# Reshaping a nanobody against a Stentor KOW domain

The surface covered by this nanobody was a patch of β-strands, edged by loops and a stretch of helix, where hydrophobic side chains lay among charged and polar ones. It belonged to a KOW domain-containing protein from *Stentor coeruleus*, possibly represented here by a single domain.

Target sequence: MMSSHLSKDLKDKHGVRAMPIRRGDEVIVVRGQNKSHAGKVIAVYRKRFCIHIERYTKEKSNGQTVPVPVHTSNVFITKLKMTEDRKNLIERKAQNRRDKGKWAKKDIAGVD

Starting nanobody: EVQLVESGGGLVQPGGSLRLSCAASDYLSNFIFLGWYRQAPGKGREFVAAIILGDIISYADSVKGRFTISRDNSKNTVYLQMNSLRAEDTAVYYCAAIGKYNIDKKYWGQGTQVTVSS

The predicted pose of the binder on its target:
């Protein structure tokens, strides 16, 4: 599962901590030498656990410009591309977190 | 249009301290990245420190333990406290920011010179 953490604003807004990353999401790189690049996800490579981010490229020694691969653990999602299936996934994940909180009441020391 | 104004640079002896400031023309909460880069003569601009998404603090390995990034939201200002300065810290220091509503645009200050020399 190729999930990335949500920004605090998105986590607070939607009640979820992470989402499977998708093309069209906006992200910011938070780890590695590539900190500070932010942009739209333009490709997702699930076998390699990496993404390409819009306008995030490097020059090879031969002068060619190539995309920089970024592992999903090194980015946070700052804006979700919203589709109907994505909205449904968000609501299910948010409900599960609320339900776990509600049912995580204190049944300690054999009271029940 | 976001403006960033750096201040606090200067000449200091090795082992000394300086505090850099970066005043932003917008609320700090409107930025997903607020940080510092530096550029020594003849070298590329290198990452120093940043506050990312309001609460993720990151440092370059070369400055960990010596530099501290902080902010004052009421003054829309980001600080870089630089301690135990070394000659290799000599550079122009630039404030940089990325806004949350236009992530394609990275704002830069004009830079402030830090010189560590005896």
């Amino acid at each position: 599962m190729m999930s990335s953490h949500l920004s605090k604003d998105l986590k607070d807004k939607h009640g979820v901590r992470a989402m499977p990353i998708r093309r069209g999401d906006e992200v910011i790189v938070v780890r590695g030498q590539n900190k500070s690049h932010a942009g739209k996800v333009i490709a997702v490579y699930r076998k390699r656990f990496c993404i390409h981010i819009e306008r995030y490229t490097k020059e090879k020694s031969n002068g060619q410009t190539v995309p920089v691969p970024v592992h999903t653990s090194n980015v946070f999602i700052t804006k979700l591309k919203m589709t109907e299936d994505r909205k449904n996934l968000i609501e299910r994940k948010a409900q599960n977190r609320r339900d776990k909180g509600k049912w995580a009441k204190k049944d300690i020391a054999g009271v029940d | 249009e976001v403006q960033l104004v750096e201040s606090g640079g200067g000449l200091v002896q090795p082992g000394g301290s300086l505090r850099l400031s970066c005043a932003a023309s917008d609320y700090l909460s409107n930025f997903i990245f607020l940080g510092w880069y530096r550029q020594a003569p003849g070298k590329g601009r290198e990452f120093v420190a940043a506050i990312i998404l309001g609460d993720i603090i990151s440092y370059a390995d070369s400055v960990k333990g010596r530099f501290t990034i902080s902010r004052d939201n009421s003054k829309n200002t980001v600080y870089l406290q630089m301690n135990s300065l070394r000659a290799e810290d000599t550079a122009v220091y630039y404030c940089a920011a990325i806004g949350k509503y236009n992530i394609d645009k990275k704002y830069w200050g004009q830079g402030t010179q830090v010189t560590v020399s005896s």

All structures and changes in binding came from computation, not experiment. Residues are numbered sequentially along each chain, without an antibody scheme. Each round was built on and compared with the working design, the best so far.

## Round 1

Changing tyrosine 59 to lysine in CDR2 was predicted to be tolerated, without gain. Either side chain only grazed the target's Lys35, and the starting nanobody remained the working design.

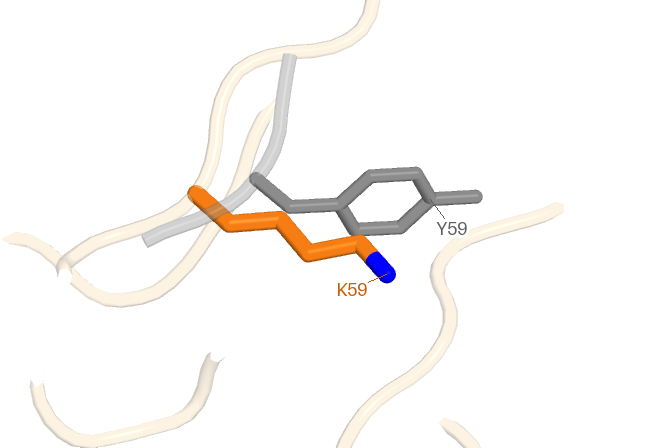
Tyrosine 59 to lysine, old side chain gray and new orange; target residues, blue in close-ups, are too distant to appear. Dashes in these pictures mark polar contacts in a single prediction; the discussion ignores those that don't recur across predictions.

## Round 2

Leucine 53 to proline and serine 58 to alanine in CDR2, with aspartate 104 to tyrosine in CDR3, were expected to hurt badly. No reliable binding pose emerged. Leu53 had rested against the target's Ser7, Ile28 and Phe76, Ser58 had hydrogen-bonded to its Lys35, and Asp104 had formed a salt bridge with its Arg55. Any of these losses could have mattered.

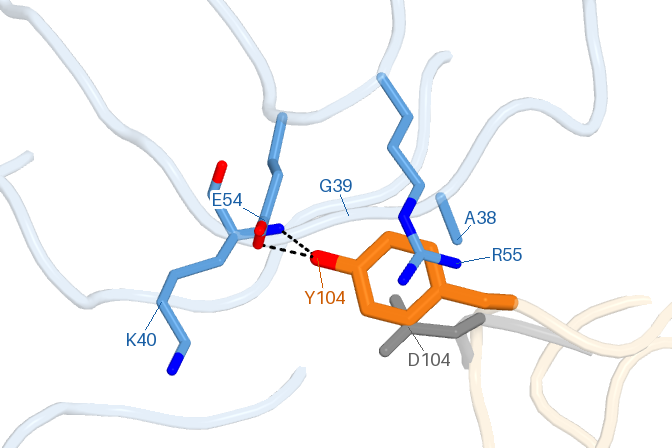
Aspartate 104 to tyrosine, beside target Lys40, Glu54 and Arg55.

## Round 3

For leucine 53 to aspartate alone, the predicted effect was positive. The residue left the target's Ile28 and Phe76, lay against its Ser7 and Lys8, and hydrogen-bonded to the Lys8 backbone. A short carboxylate plausibly suited this polar, lysine-bearing edge better than leucine. Elsewhere, binder Ile32 gained contact with target Thr78, while Asp104 lost its packing against target Arg55. This became the working design.

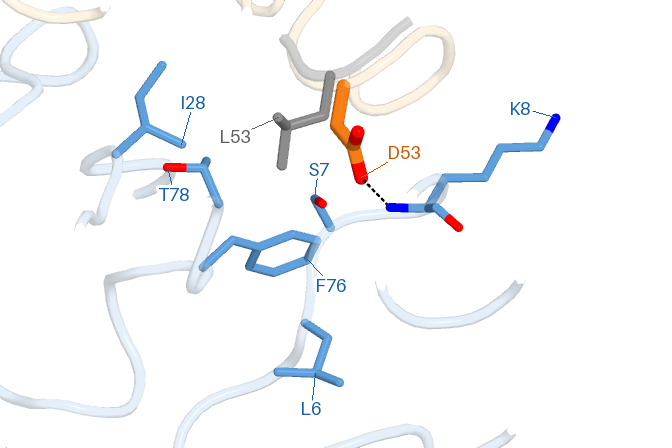
Leucine 53 to aspartate, with target Ser7, Lys8, Ile28 and Phe76.

## Round 4

Phenylalanine 33 to proline in CDR1, plus isoleucine 98 to methionine and isoleucine 103 to phenylalanine in CDR3, was predicted to be very damaging. The original residues had together covered the target's Glu26, Ile28, Ser36, Ala38 and Gly39. Proline may have distorted CDR1, or the longer side chains fitted poorly, but the variant could not be placed reliably.

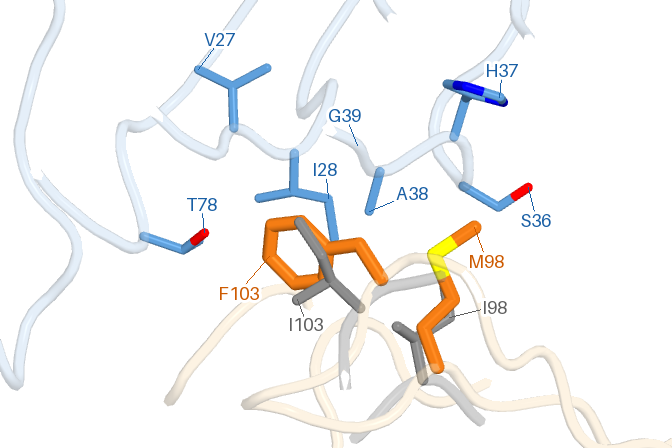
Isoleucine 103 to phenylalanine and isoleucine 98 to methionine, near target Ser36, Ala38 and Gly39.

## Round 5

Isoleucine 32 to leucine, isoleucine 52 to tyrosine and isoleucine 98 to threonine, one in each CDR, had a strongly negative predicted effect. Ile32 and Ile52 had both touched the target's Ile28, and Ile98 its Ser36 and Ala38. The pose became uncertain, perhaps because this hydrophobic packing depended on side-chain shape.

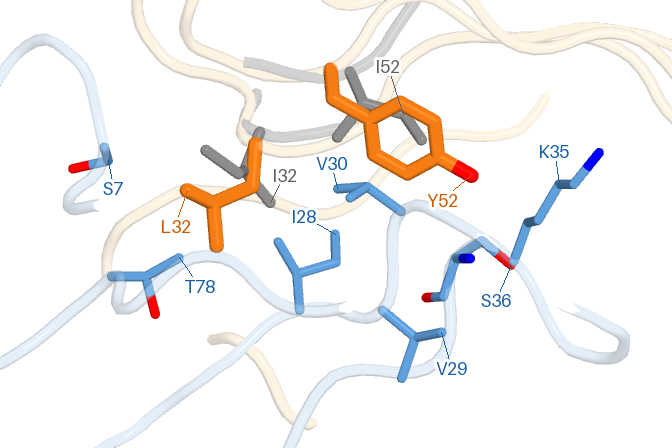
Isoleucine 52 to tyrosine and isoleucine 32 to leucine, around target Ile28, Val30 and Thr78.

## Round 6

Isoleucine 56 to leucine, tyrosine 59 to aspartate and lysine 106 to arginine were expected to make little difference. In CDR2, Leu56 reached target Val30 as well as Phe76, and Asp59 made a backbone hydrogen bond to target Lys35. In CDR3, Arg106 kept the hydrogen bond to target Ser36 and added one to its backbone. The extra contacts brought no predicted gain, so the working design stood.

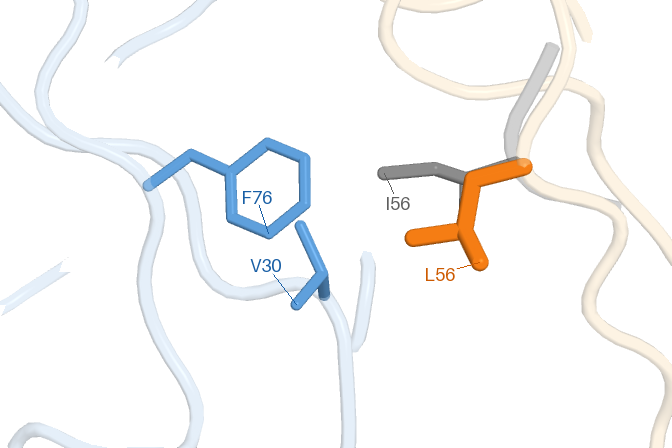
Isoleucine 56 to leucine, with target Val30 and Phe76.

## Round 7

Phenylalanine 33 to valine, serine 58 to glycine and isoleucine 98 to alanine were predicted to be severely damaging. No dependable complex was found. All three trimmed side chains, possibly leaving too little to cover the target's Ile28, Lys35, Ser36 and Ala38.

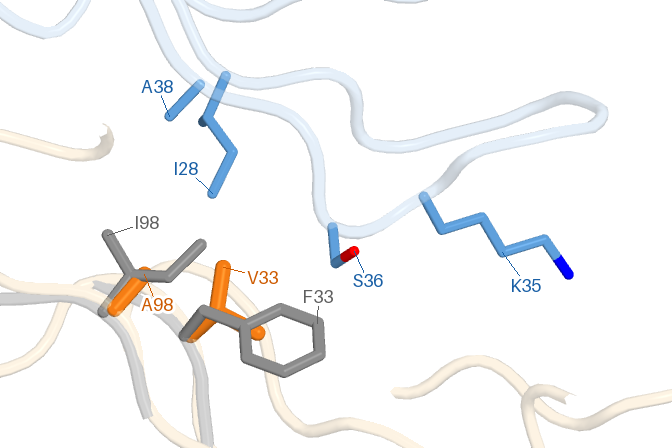
Phenylalanine 33 to valine and isoleucine 98 to alanine, near target Ile28, Ser36 and Ala38.

## Round 8

With aspartate 53 to glycine, serine 58 to glycine and lysine 100 to proline, the predicted effect was sharply negative. Gone were the side chain bonding to the target's Lys8 backbone and the CDR3 charge paired with its Asp9. Glycine and proline might also have altered the loops, though the pose was too uncertain to tell.

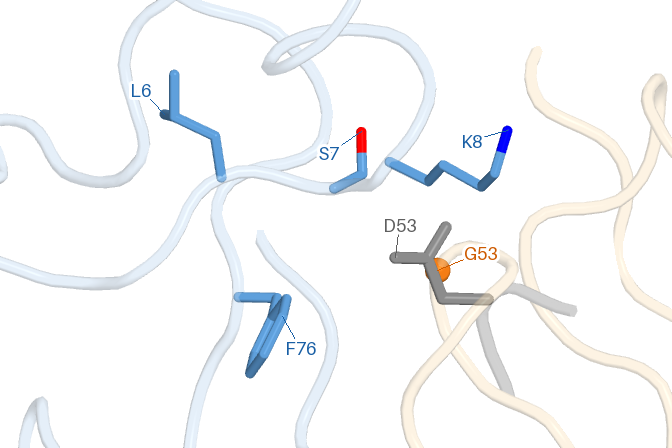
Aspartate 53 to glycine, beside target Ser7, Lys8 and Phe76.

## Round 9

On its own, isoleucine 56 to phenylalanine was predicted to be neutral. The ring kept contact with target Phe76 and extended to Val30 and Arg31, while binder Ser58 stopped packing against target Lys35. Gain and loss may have cancelled, and the replacement was not kept.

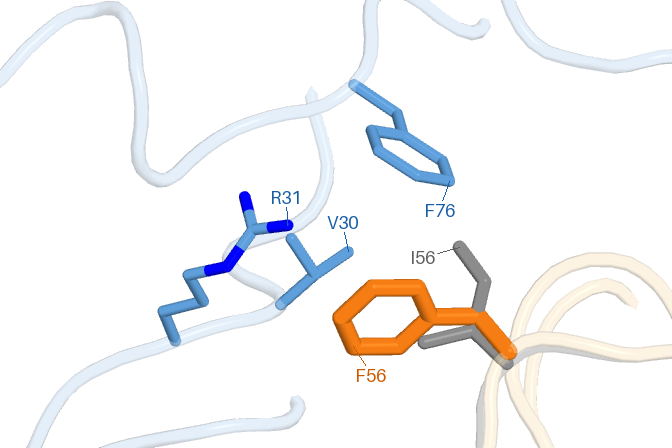
Isoleucine 56 to phenylalanine, with target Val30, Arg31 and Phe76.

## Round 10

Isoleucine 52 to glutamine, isoleucine 56 to tryptophan and isoleucine 98 to glutamine were expected to hurt greatly. The nanobody had no convincing placement. Polar amides probably made poor partners for the target's Ile28, Val30 and Ala38, although tryptophan's bulk could also have been responsible.

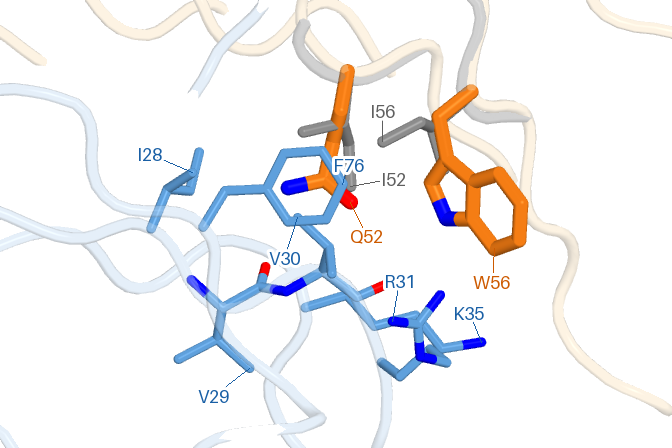
Isoleucine 52 to glutamine and isoleucine 56 to tryptophan, near target Ile28, Val30 and Phe76.

## Round 11

The prediction for phenylalanine 33 to leucine, aspartate 53 to asparagine and isoleucine 103 to leucine was strongly negative. Conservative as they looked, they left no trustworthy pose. Asparagine removed the charge near the target's Lys8, and the leucines reshaped side chains that had met its Ile28 and Ala38.

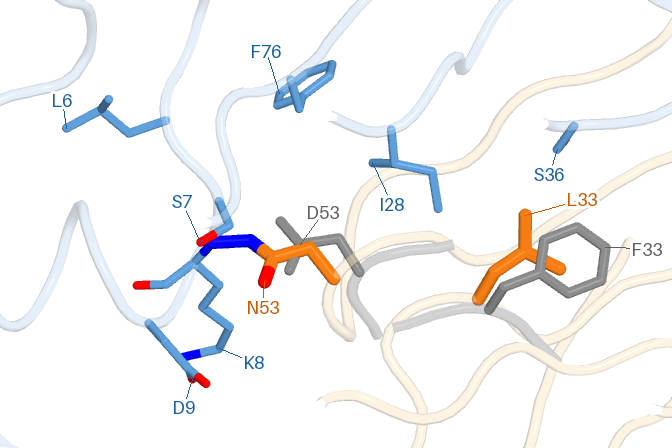
Aspartate 53 to asparagine and phenylalanine 33 to leucine, with target Lys8, Ile28 and Ser36.

## Round 12

A single replacement, aspartate 53 to histidine, was predicted to be highly damaging. It was enough to leave the pose unresolved. The larger, mostly neutral ring presumably could neither reproduce aspartate's hydrogen bond to the target's Lys8 backbone nor pack as leucine had.

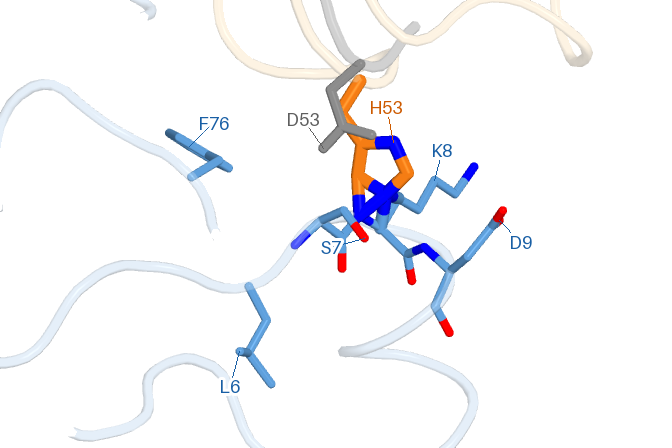
Aspartate 53 to histidine, beside target Ser7, Lys8 and Asp9.

## Round 13

Aspartate 53 to methionine, lysine 100 to arginine and lysine 106 to serine were expected to hurt severely. They altered the polar partners of target Lys8, Asp9 and Ser36 at once, and no credible pose remained. Losing Asp53 was a reasonable suspect, but was not isolated here.

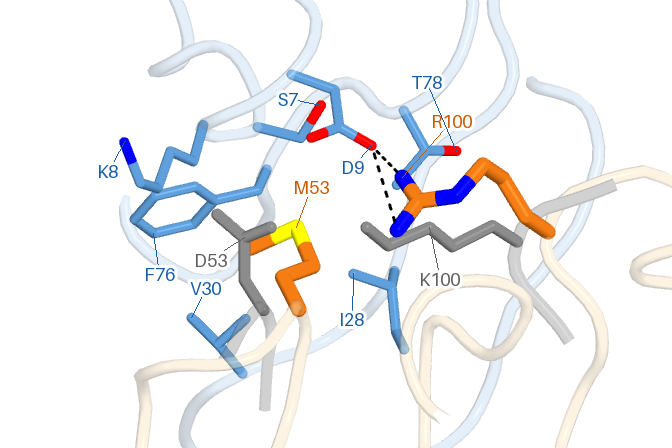
Aspartate 53 to methionine and lysine 100 to arginine, near target Lys8, Asp9 and Phe76.

## Round 14

Combining isoleucine 52 to leucine, aspartate 53 to asparagine and lysine 100 to arginine gave a large negative predicted effect. Position 52 stayed hydrophobic and 100 stayed positive, yet the complex could not be modelled confidently. The charge lost near target Lys8 may have mattered, as may the new shapes facing its Ile28, Val30 and Asp9.

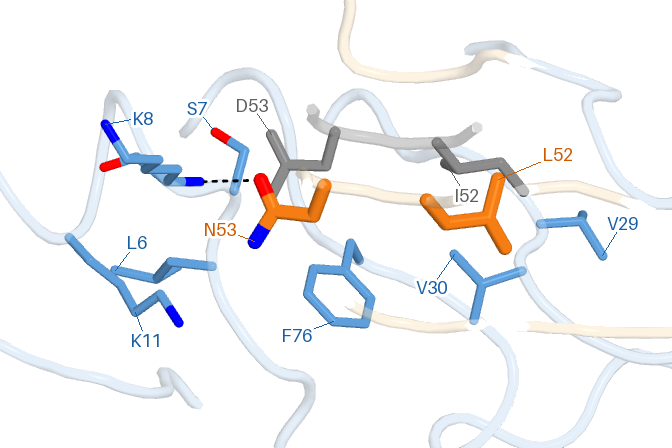
Aspartate 53 to asparagine and isoleucine 52 to leucine, with target Ser7, Lys8 and Val30.

## Round 15

Glycine 54 to glutamate, isoleucine 56 to phenylalanine and tyrosine 101 to serine were expected to help, and all entered the working design. Phe56 again spanned the target's Val30, Arg31 and Phe76, but had been neutral alone. The binder's new Glu54 sat near the like charge of target Asp9, position 101 in CDR3 made no lasting contact before or after, and binder Ile98 lost touch with target Ser36. The contacts did not explain the gain.

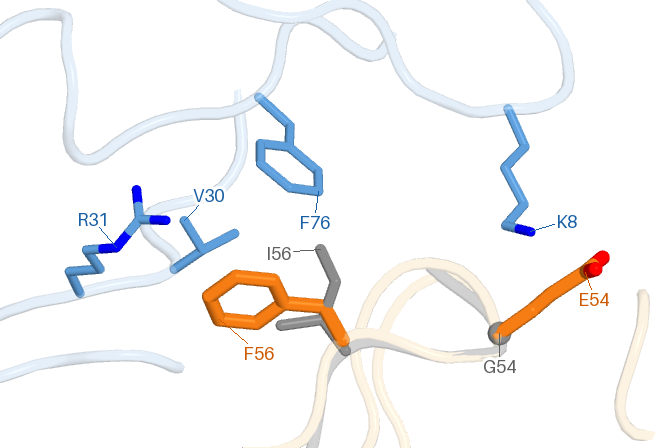
Isoleucine 56 to phenylalanine and glycine 54 to glutamate, near target Lys8, Val30, Arg31 and Phe76.

## Round 16

Phenylalanine 33 to serine, serine 58 to alanine and tyrosine 59 to lysine were predicted to be advantageous and were carried forward. Ser33 exchanged the ring's packing on target Ile28 and Ser36 for a hydrogen bond to Ser36. Ala58 lay against target Lys35 instead of hydrogen-bonding to it, while Lys59 made a backbone hydrogen bond to that lysine. Binder Ile52 and Glu54 also gained contact with target Ser36 and Lys8, respectively. Smaller side chains may have let CDR2 settle closer, but no single replacement could be credited.

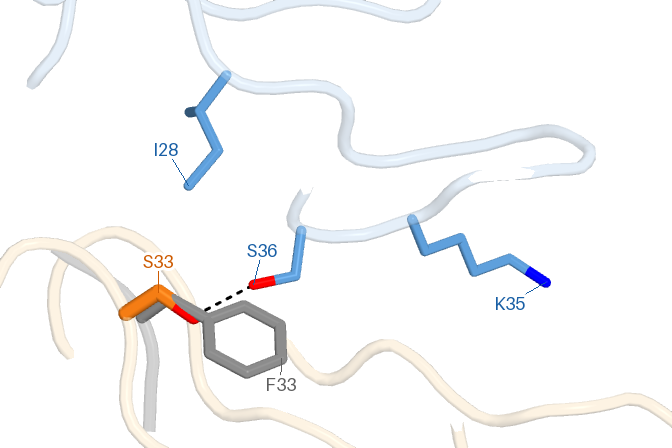
Phenylalanine 33 to serine, with target Ile28, Lys35 and Ser36.

## Round 17

Aspartate 53 to leucine, phenylalanine 56 to isoleucine and isoleucine 103 to tyrosine were expected to hurt substantially. Leu53 reached the target's Ile28 and Thr78, Tyr103 left its Gly39 and hydrogen-bonded to Thr78, and Ile56 lost its Arg31. Target Lys8 was stripped of its hydrogen bond with binder Asp53, its packing with binder Glu54 and its salt bridge with binder Asp55. The new contacts apparently could not replace that network.

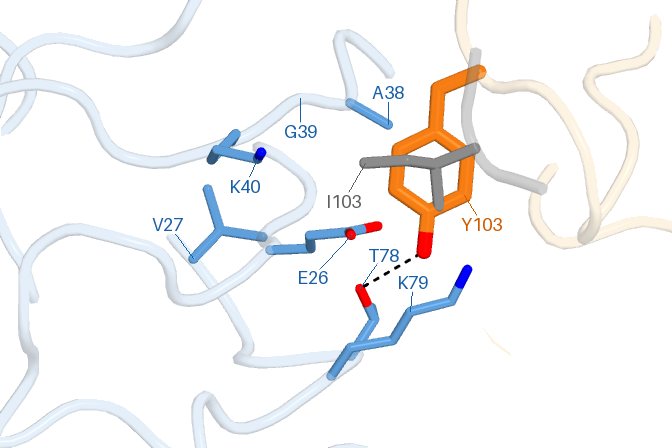
Isoleucine 103 to tyrosine, among target Glu26, Ala38, Gly39 and Thr78.

## Round 18

Aspartate 104 to glutamate was predicted to be tolerated but no better, and was not adopted. The longer acid remained near the target's Glu54 and lost the salt bridge to its Arg55, while the binder's own Glu54 slipped off target Lys8. Neither lost contact seemed essential.

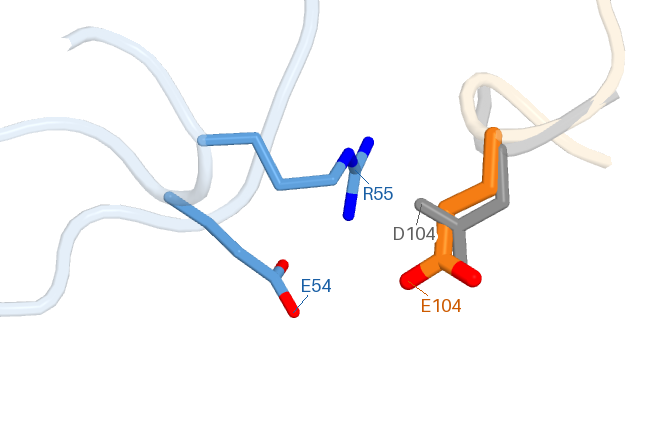
Aspartate 104 to glutamate, beside target Glu54 and Arg55.

## Round 19

For serine 33 to phenylalanine, lysine 100 to asparagine and isoleucine 103 to glutamate, the predicted effect was heavily negative. No pose could be trusted. Asparagine could not keep the salt bridge to target Asp9, glutamate risked repulsion from target Glu26, and phenylalanine lacked the hydroxyl for target Ser36.

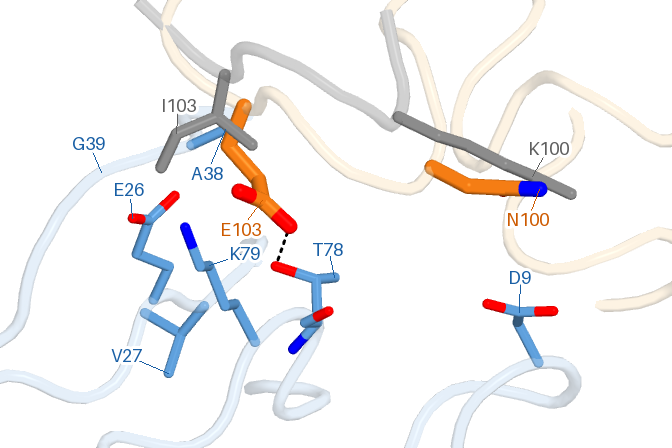
Isoleucine 103 to glutamate and lysine 100 to asparagine, near target Asp9, Glu26 and Ala38.

## What the predictions favored

The best design came from round 16 and was predicted to bind far better than the start, with a confidently modelled interface. It carried Ser33, Asp53, Glu54, Phe56, Ala58, Lys59 and Ser101.

Final nanobody: EVQLVESGGGLVQPGGSLRLSCAASDYLSNFISLGWYRQAPGKGREFVAAIIDEDFIAKADSVKGRFTISRDNSKNTVYLQMNSLRAEDTAVYYCAAIGKSNIDKKYWGQGTQVTVSS

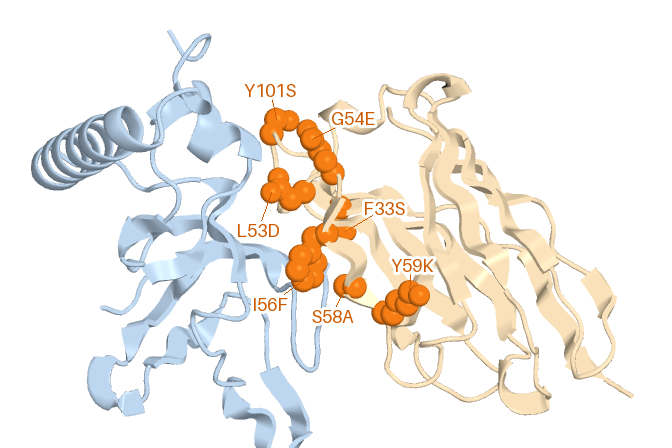
The final complex, target pale blue and binder pale orange, with side chains differing from the start as orange spheres.

The clearest preference was for aspartate at binder position 53, bonded to the target's Lys8 backbone within an acidic run of Asp53, Glu54 and Asp55. The favored design kept isoleucines at 32, 52, 98 and 103 over the target's Ile28, Val30 and Ala38, and Lys100 opposite its Asp9, though these were only tested in combinations. Position 56 accepted isoleucine, leucine or phenylalanine against target Phe76. Ser33, Ala58 and Lys59 were favored as a set beside target Lys35 and Ser36, and either acid served at 104.

The predictions argued against histidine at 53, and against every combination that removed Asp53, Lys100 or one of those four isoleucines. Extra contacts alone did not ensure better predicted binding.